The starting design is an antibody Fv, with a heavy chain (HC) and a light chain (LC), modelled against a nickel transport protein from Alphaproteobacteria.

Starting design: VH: QVQLQQSGPRLVRPSQTLSLTCAISGDSVSSNKYYWNWIRQSPSRGLEWLGYTFYLSRWENDYAVSVKSRITVNPDTSRNQFTLQLNSVTPEDTALYYCARFYYPRGFDYWGQGTLVTVSS VL: QSALTQPASVSGSPGQSITISCTGTSSDVGRSYIVSWYQQHPDKAPKVLLYYVSKRPSGVSSRFSGSKSGNTASLTISGLQAEDQADYHCSSNDGVEPGVFGGGTKLTVL

Target: MTIRLTAVAVALLAAGAAHAHEPRKGPNGGTLVDAGAHHVELVASGTDVKVFVSDASDAPVAPDGFKGTAVVLVGGKPTRVTLAPAGGFLSGTLAAPTEGPVKGAVQLTGPDGKTSQAKFD

The heavy chain makes most of the contacts. HC Asn32, Tyr35, Phe54 and Leu56 gather around the target's Ala86–Phe89 loop, while HC Ser57, Arg58 and Glu60 face target Asp48 and Lys50. HC Tyr104, HC Pro105 and LC Tyr33 lie along the target's Ala59–Pro63 stretch.

Numbering runs sequentially along each chain and follows no antibody scheme. Every complex here is a computed model, and every binding outcome is a prediction drawn from such models.

## Design 1

Q: How does HC Y35W + LC I34F + LC G99I compare with the start?

A: It scores far below, so the start remains the working design. HC Tyr35 rests against target Gly87 and hydrogen-bonds to its backbone, whereas neither LC position has a steady contact. The variant cannot be placed reliably. Tryptophan may fit this loop poorly, but the three swaps cannot be judged separately.

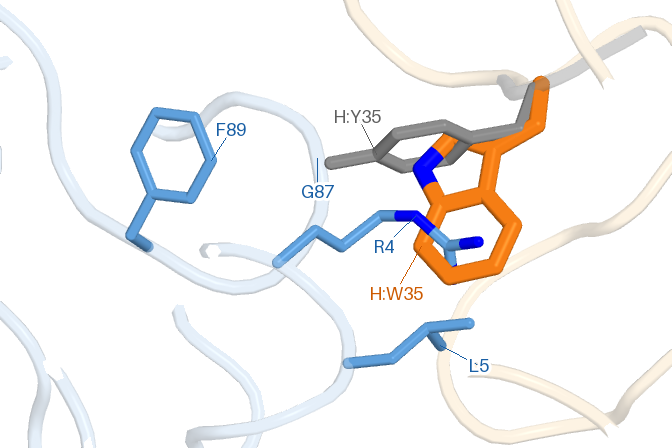
HC Y35W is overlaid on the starting pose, with the old side chain gray, the new one orange, and target Arg4, Leu5, Gly87 and Phe89 blue. Dashes in these pictures mark polar contacts in a single prediction; a bond that most other predictions lack is treated as absent in the text.

## Design 2

Q: What does HC Y103K do in CDR-H3?

A: Predicted affinity is lower, and the swap is dropped. HC Tyr103 only grazes target Asp64. Lysine could in principle pair with that acid, but the variant's binding mode is uncertain, and so faint a contact does not explain the loss.

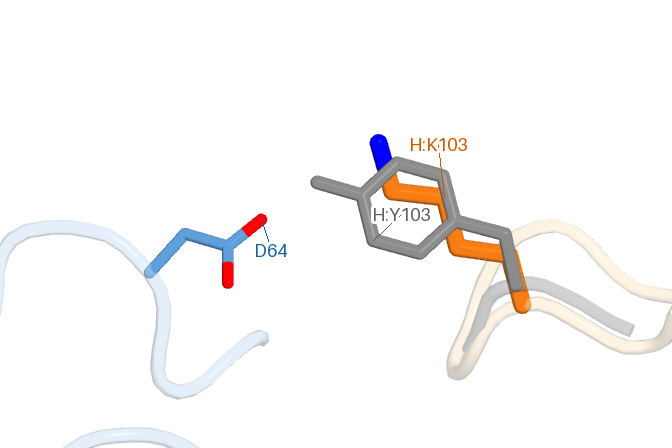
HC Y103K is shown beside target Asp64.

## Design 3

Q: How does LC V96E, an acid in CDR-L3, fare?

A: It scores below the working design, so valine stays. LC Val96 has no steady target partner, and the variant yields no trustworthy pose, leaving the cause open.

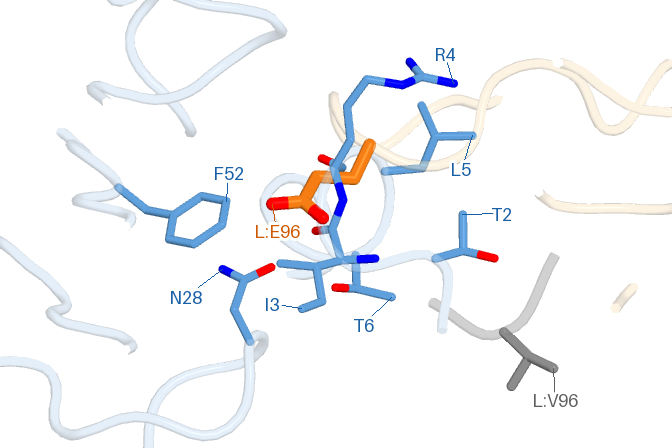
LC V96E is overlaid on the earlier pose, with target Thr2–Thr6, Asn28 and Phe52.

## Design 4

Q: What about an acid in CDR-L1, LC I34E?

A: Predicted affinity is about the same, and the swap is not kept. LC Ile34 makes no consistent contact, and glutamate merely brushes target Pro60 in a shifted pose. Neither side chain appears to contribute much here.

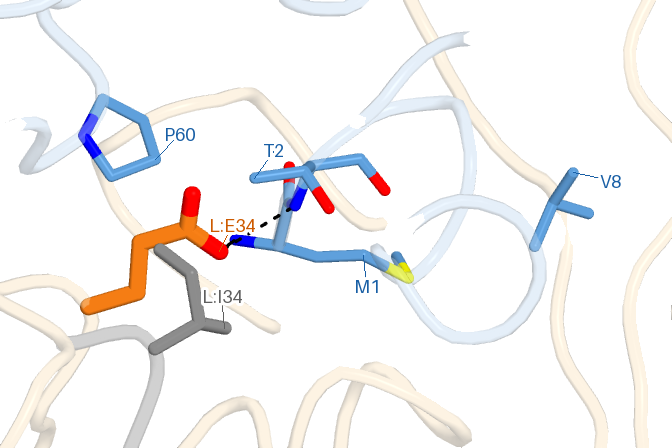
LC I34E appears with target Met1, Thr2, Val8 and Pro60.

## Design 5

Q: What follows from removing a CDR-L1 side chain with LC S32G?

A: Predicted affinity is higher, and this becomes the working design. Serine has no steady contact, while glycine lightly touches target Pro60. The pose shifts, and HC Leu56 gains packing against target Asp48. The benefit may come from this repositioning more than from glycine's own contact.

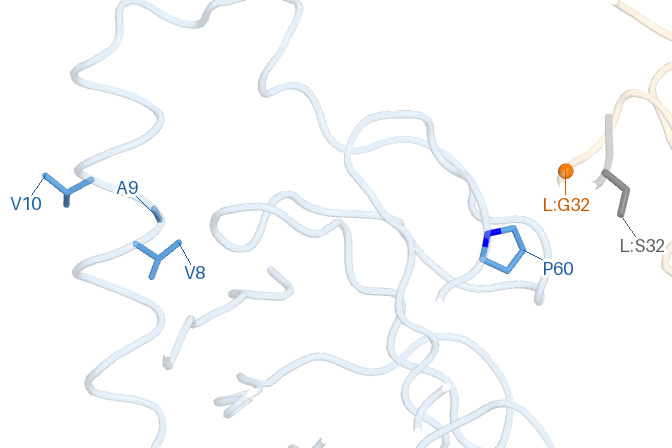
LC S32G is shown with target Val8, Ala9, Val10 and Pro60.

## Design 6

Q: How does HC L56A in CDR-H2 compare?

A: It scores far below the working design and is discarded. HC Leu56 lies against target Asp48 and Phe89, and with alanine no dependable pose emerges. A methyl group is probably too short to cover the target's phenyl ring.

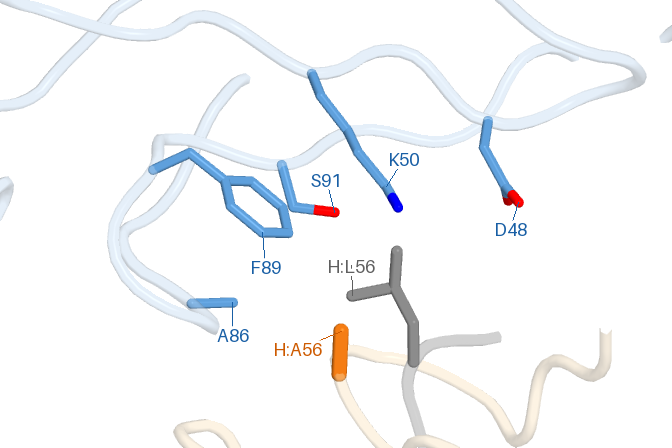
HC L56A is drawn among target Asp48, Lys50, Ala86, Phe89 and Ser91.

## Design 7

Q: What is the effect of HC N32W in CDR-H1?

A: Predicted affinity is much lower, so asparagine stays. HC Asn32 shares a backbone-to-backbone hydrogen bond with target Gly87. The variant's placement is unresolved, but a bulky indole could prevent the close approach that this bond needs.

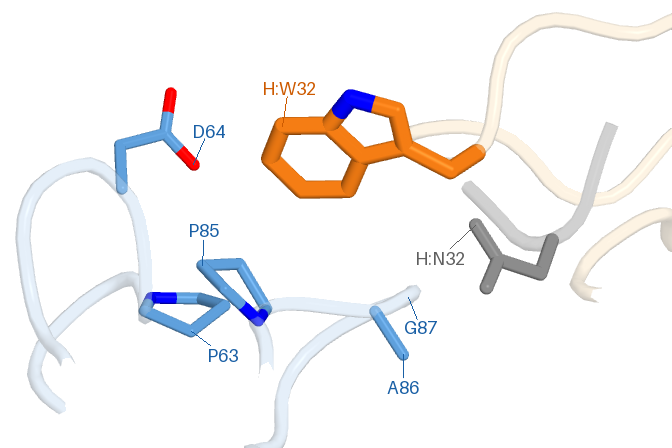
HC N32W appears with target Pro63, Asp64 and Pro85–Gly87.

## Design 8

Q: Where does HC F54Y + LC G32I + LC E97R rank?

A: It scores above the working design, and all three swaps carry forward. HC Tyr54 keeps phenylalanine's packing against target Gly87 and Phe89 and adds a hydrogen bond to the Gly87 backbone. LC Ile32 loses glycine's faint touch on target Pro60, and LC position 97 has no steady contact before or after. As the pose shifts, HC Glu60 also moves away from the like charge of target Asp48. The new bond and reduced repulsion are plausible contributors, but no single swap can be credited.

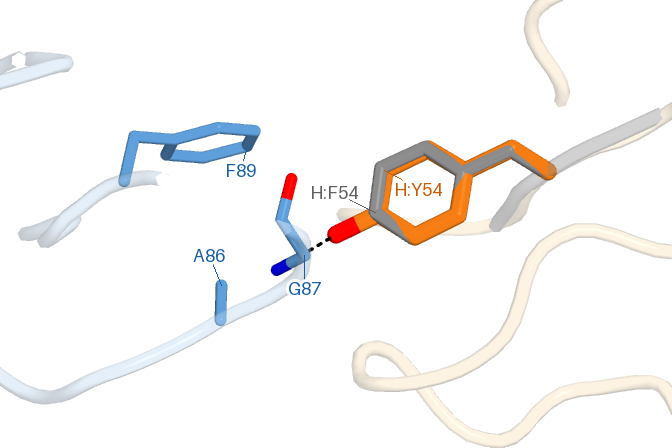
HC F54Y is shown by target Ala86, Gly87 and Phe89, with the earlier binder laid onto the new pose.

## Design 9

Q: What happens when HC Y104V replaces a CDR-H3 ring?

A: The design scores about level, and tyrosine is retained. HC Tyr104 hydrogen-bonds to the backbone of target Pro60 and sits against Ala62, Pro63 and Gly88. Valine keeps only the Gly88 contact, but the shifted pose brings HC Asn32 against target Ala86, which may compensate.

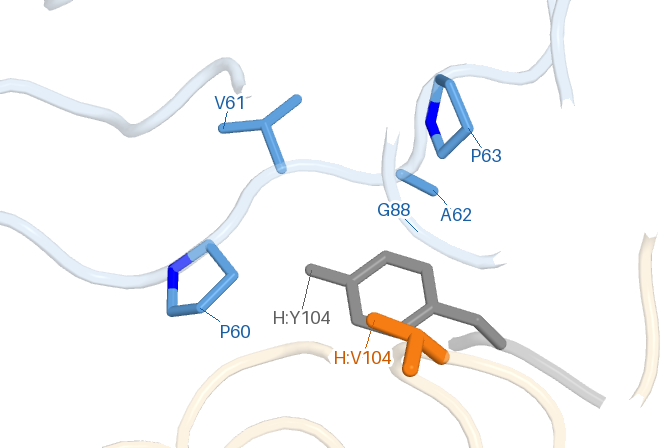
HC Y104V is drawn with target Pro60–Pro63 and Gly88.

## Design 10

Q: How does HC E60D, a shorter acid in CDR-H2, fare?

A: Predicted affinity is lower, so glutamate stays. HC Glu60 forms a salt bridge with target Lys50, whereas aspartate finds no steady partner, presumably for lack of reach. The pose also shifts, separating HC Leu56 from target Ser91, HC Arg58 from target Ser45, and HC Tyr104 from target Ala62.

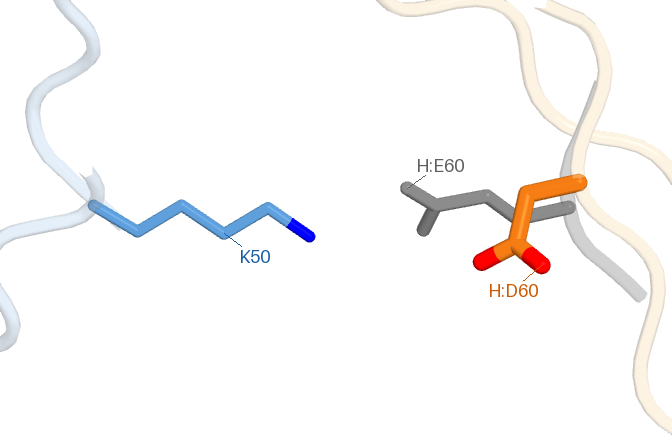
HC E60D is shown with target Lys50.

## Design 11

Q: What does HC Y103R do?

A: Predicted affinity is essentially unchanged, as is the choice of working design. HC Tyr103 now hydrogen-bonds to target Asp64, while arginine, in a shifted pose, makes no lasting contact despite its opposite charge. The bond seems dispensable, and neither arginine nor the earlier lysine suggests a benefit from positive charge here.

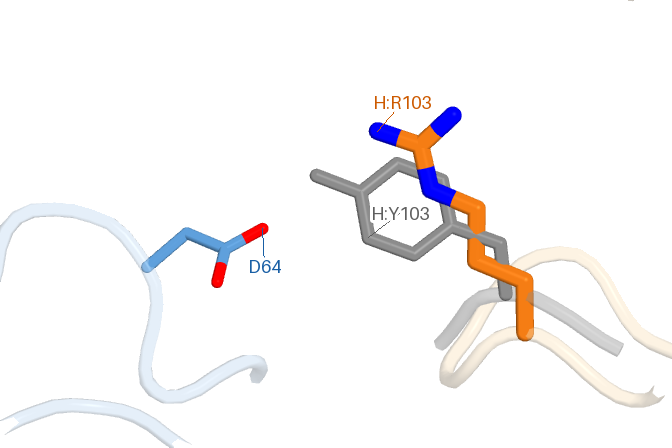
HC Y103R appears with target Asp64.

## Design 12

Q: What comes of removing a hydroxyl with HC Y104F?

A: This design scores above the working design and replaces it. The hydrogen bond to target Pro60 is lost, but the ring now lies against target Pro60 and Val61 as well as Ala62, Pro63 and Gly88. The adjusted pose also brings LC Val96 onto target Gly88. Broader nonpolar packing seems to outweigh both the lost bond and the return of HC Glu60 toward target Asp48.

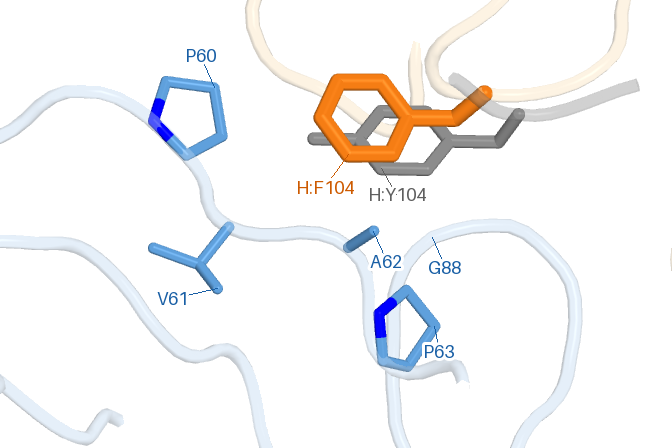
HC Y104F is shown with target Pro60–Pro63 and Gly88.

## Design 13

Q: How does an amide fare in CDR-H2, with HC Y54N?

A: Predicted affinity is far lower, and the swap is set aside. HC Tyr54 bonds to the backbone of target Gly87 while covering Gly87 and Phe89. The asparagine variant has no reliable pose. An amide can donate a hydrogen bond, but probably cannot replace the ring's reach and flat surface.

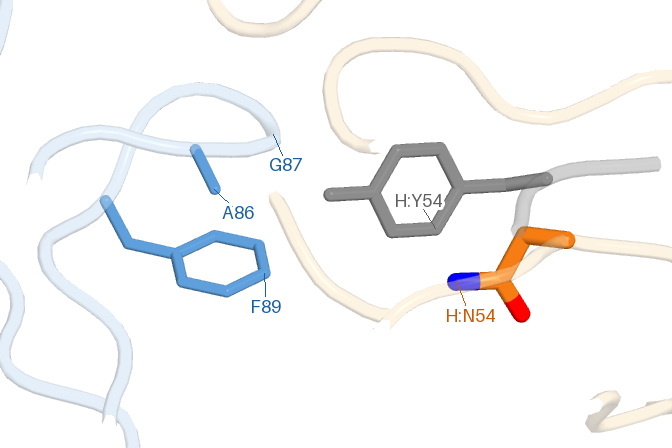
HC Y54N is drawn beside target Ala86, Gly87 and Phe89.

## Design 14

Q: And the longer amide, HC Y54Q?

A: It also scores far below the working design, so tyrosine stays. Its placement is too uncertain to show any counterpart to tyrosine's contacts with target Gly87 and Phe89. Since phenylalanine supports a defined pose and neither amide does, the aromatic ring is likely the key feature.

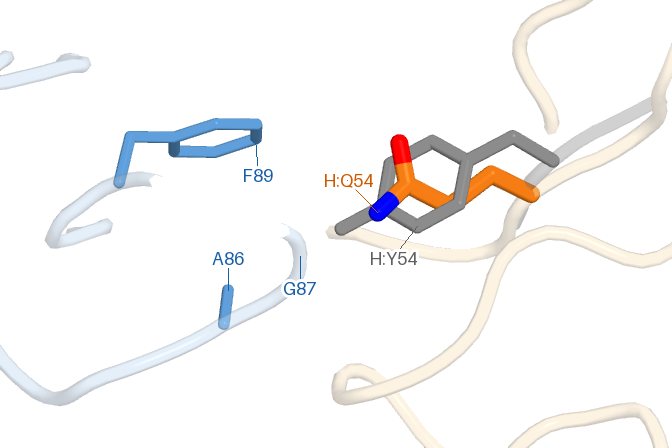
HC Y54Q appears with target Ala86, Gly87 and Phe89.

## Design 15

Q: What is the effect of LC Y33T in CDR-L1?

A: Predicted affinity holds roughly steady, and the swap is not adopted. LC Tyr33 lies along target Asp58, Ala59 and Pro60, whereas threonine has no consistent contact and the pose shifts. The contacts do not show why this loss is tolerated.

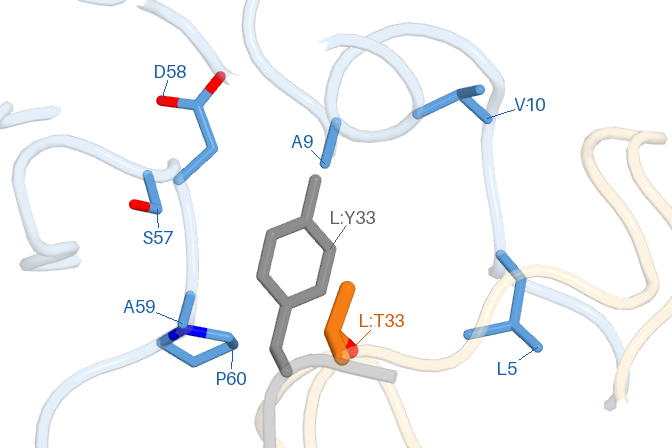
LC Y33T is shown with target Leu5, Ala9, Val10 and Ser57–Pro60.

## Design 16

Q: How does an aliphatic side chain compare, with HC F104L?

A: It scores below the working design, so phenylalanine stays. Leucine keeps target Ala62 and Gly88 but loses Pro60, Val61 and Pro63. LC Tyr52 moves its hydrogen bond from the backbone of target Pro60 to that of Ala62, where it also packs, and HC Glu60 leaves target Asp48. These changes apparently cannot make up for the ring's wider coverage.

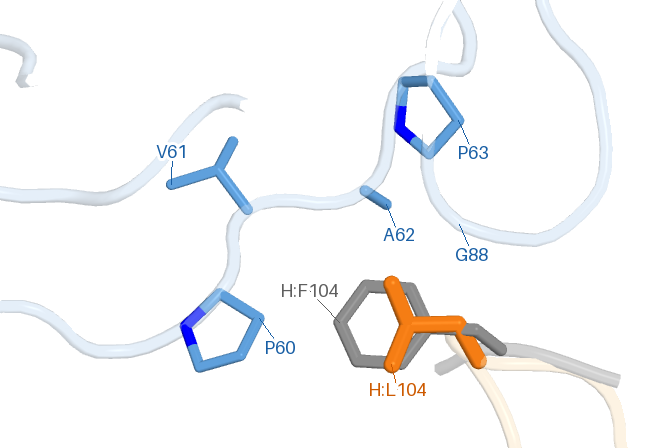
HC F104L is drawn with target Pro60–Pro63 and Gly88.

## What the target favors

Design 12 is the best overall, with predicted affinity far higher than the start's. Its net swaps are HC F54Y + HC Y104F + LC S32I + LC E97R, and its interface is modelled with confidence.

Final design: VH: QVQLQQSGPRLVRPSQTLSLTCAISGDSVSSNKYYWNWIRQSPSRGLEWLGYTYYLSRWENDYAVSVKSRITVNPDTSRNQFTLQLNSVTPEDTALYYCARFYFPRGFDYWGQGTLVTVSS VL: QSALTQPASVSGSPGQSITISCTGTSSDVGRIYIVSWYQQHPDKAPKVLLYYVSKRPSGVSSRFSGSKSGNTASLTISGLQAEDQADYHCSSNDGVRPGVFGGGTKLTVL

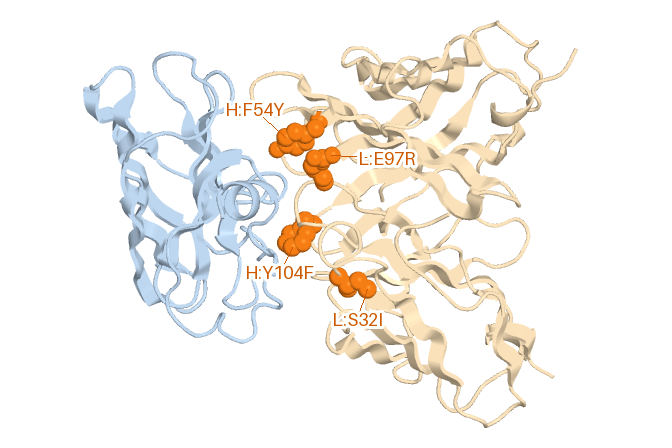
The final complex shows the target in pale blue, the binder in pale orange, and side chains that differ from the start as orange spheres.

The predictions favor a close fit around target Gly87 and Phe89. That means an aromatic ring at HC position 54, where tyrosine can also bond to the target backbone, and leucine's nonpolar reach at HC position 56. They also favor keeping HC Asn32 and probably HC Tyr35, which is changed only in combination.

Along target Pro60–Pro63, phenylalanine is the preferred residue tried at HC position 104, although valine's tie with tyrosine shows that a ring alone gives no assured advantage. Opposite target Lys50, HC position 60 does better with glutamate's length. The light chain's contacts seem more forgiving, at least at Tyr33.

The predictions argue against amides at HC position 54, alanine at HC 56, tryptophan at HC 32, aspartate at HC 60 and glutamate at LC 96. Positive charge at HC 103 brings no predicted gain, despite the nearby target Asp64.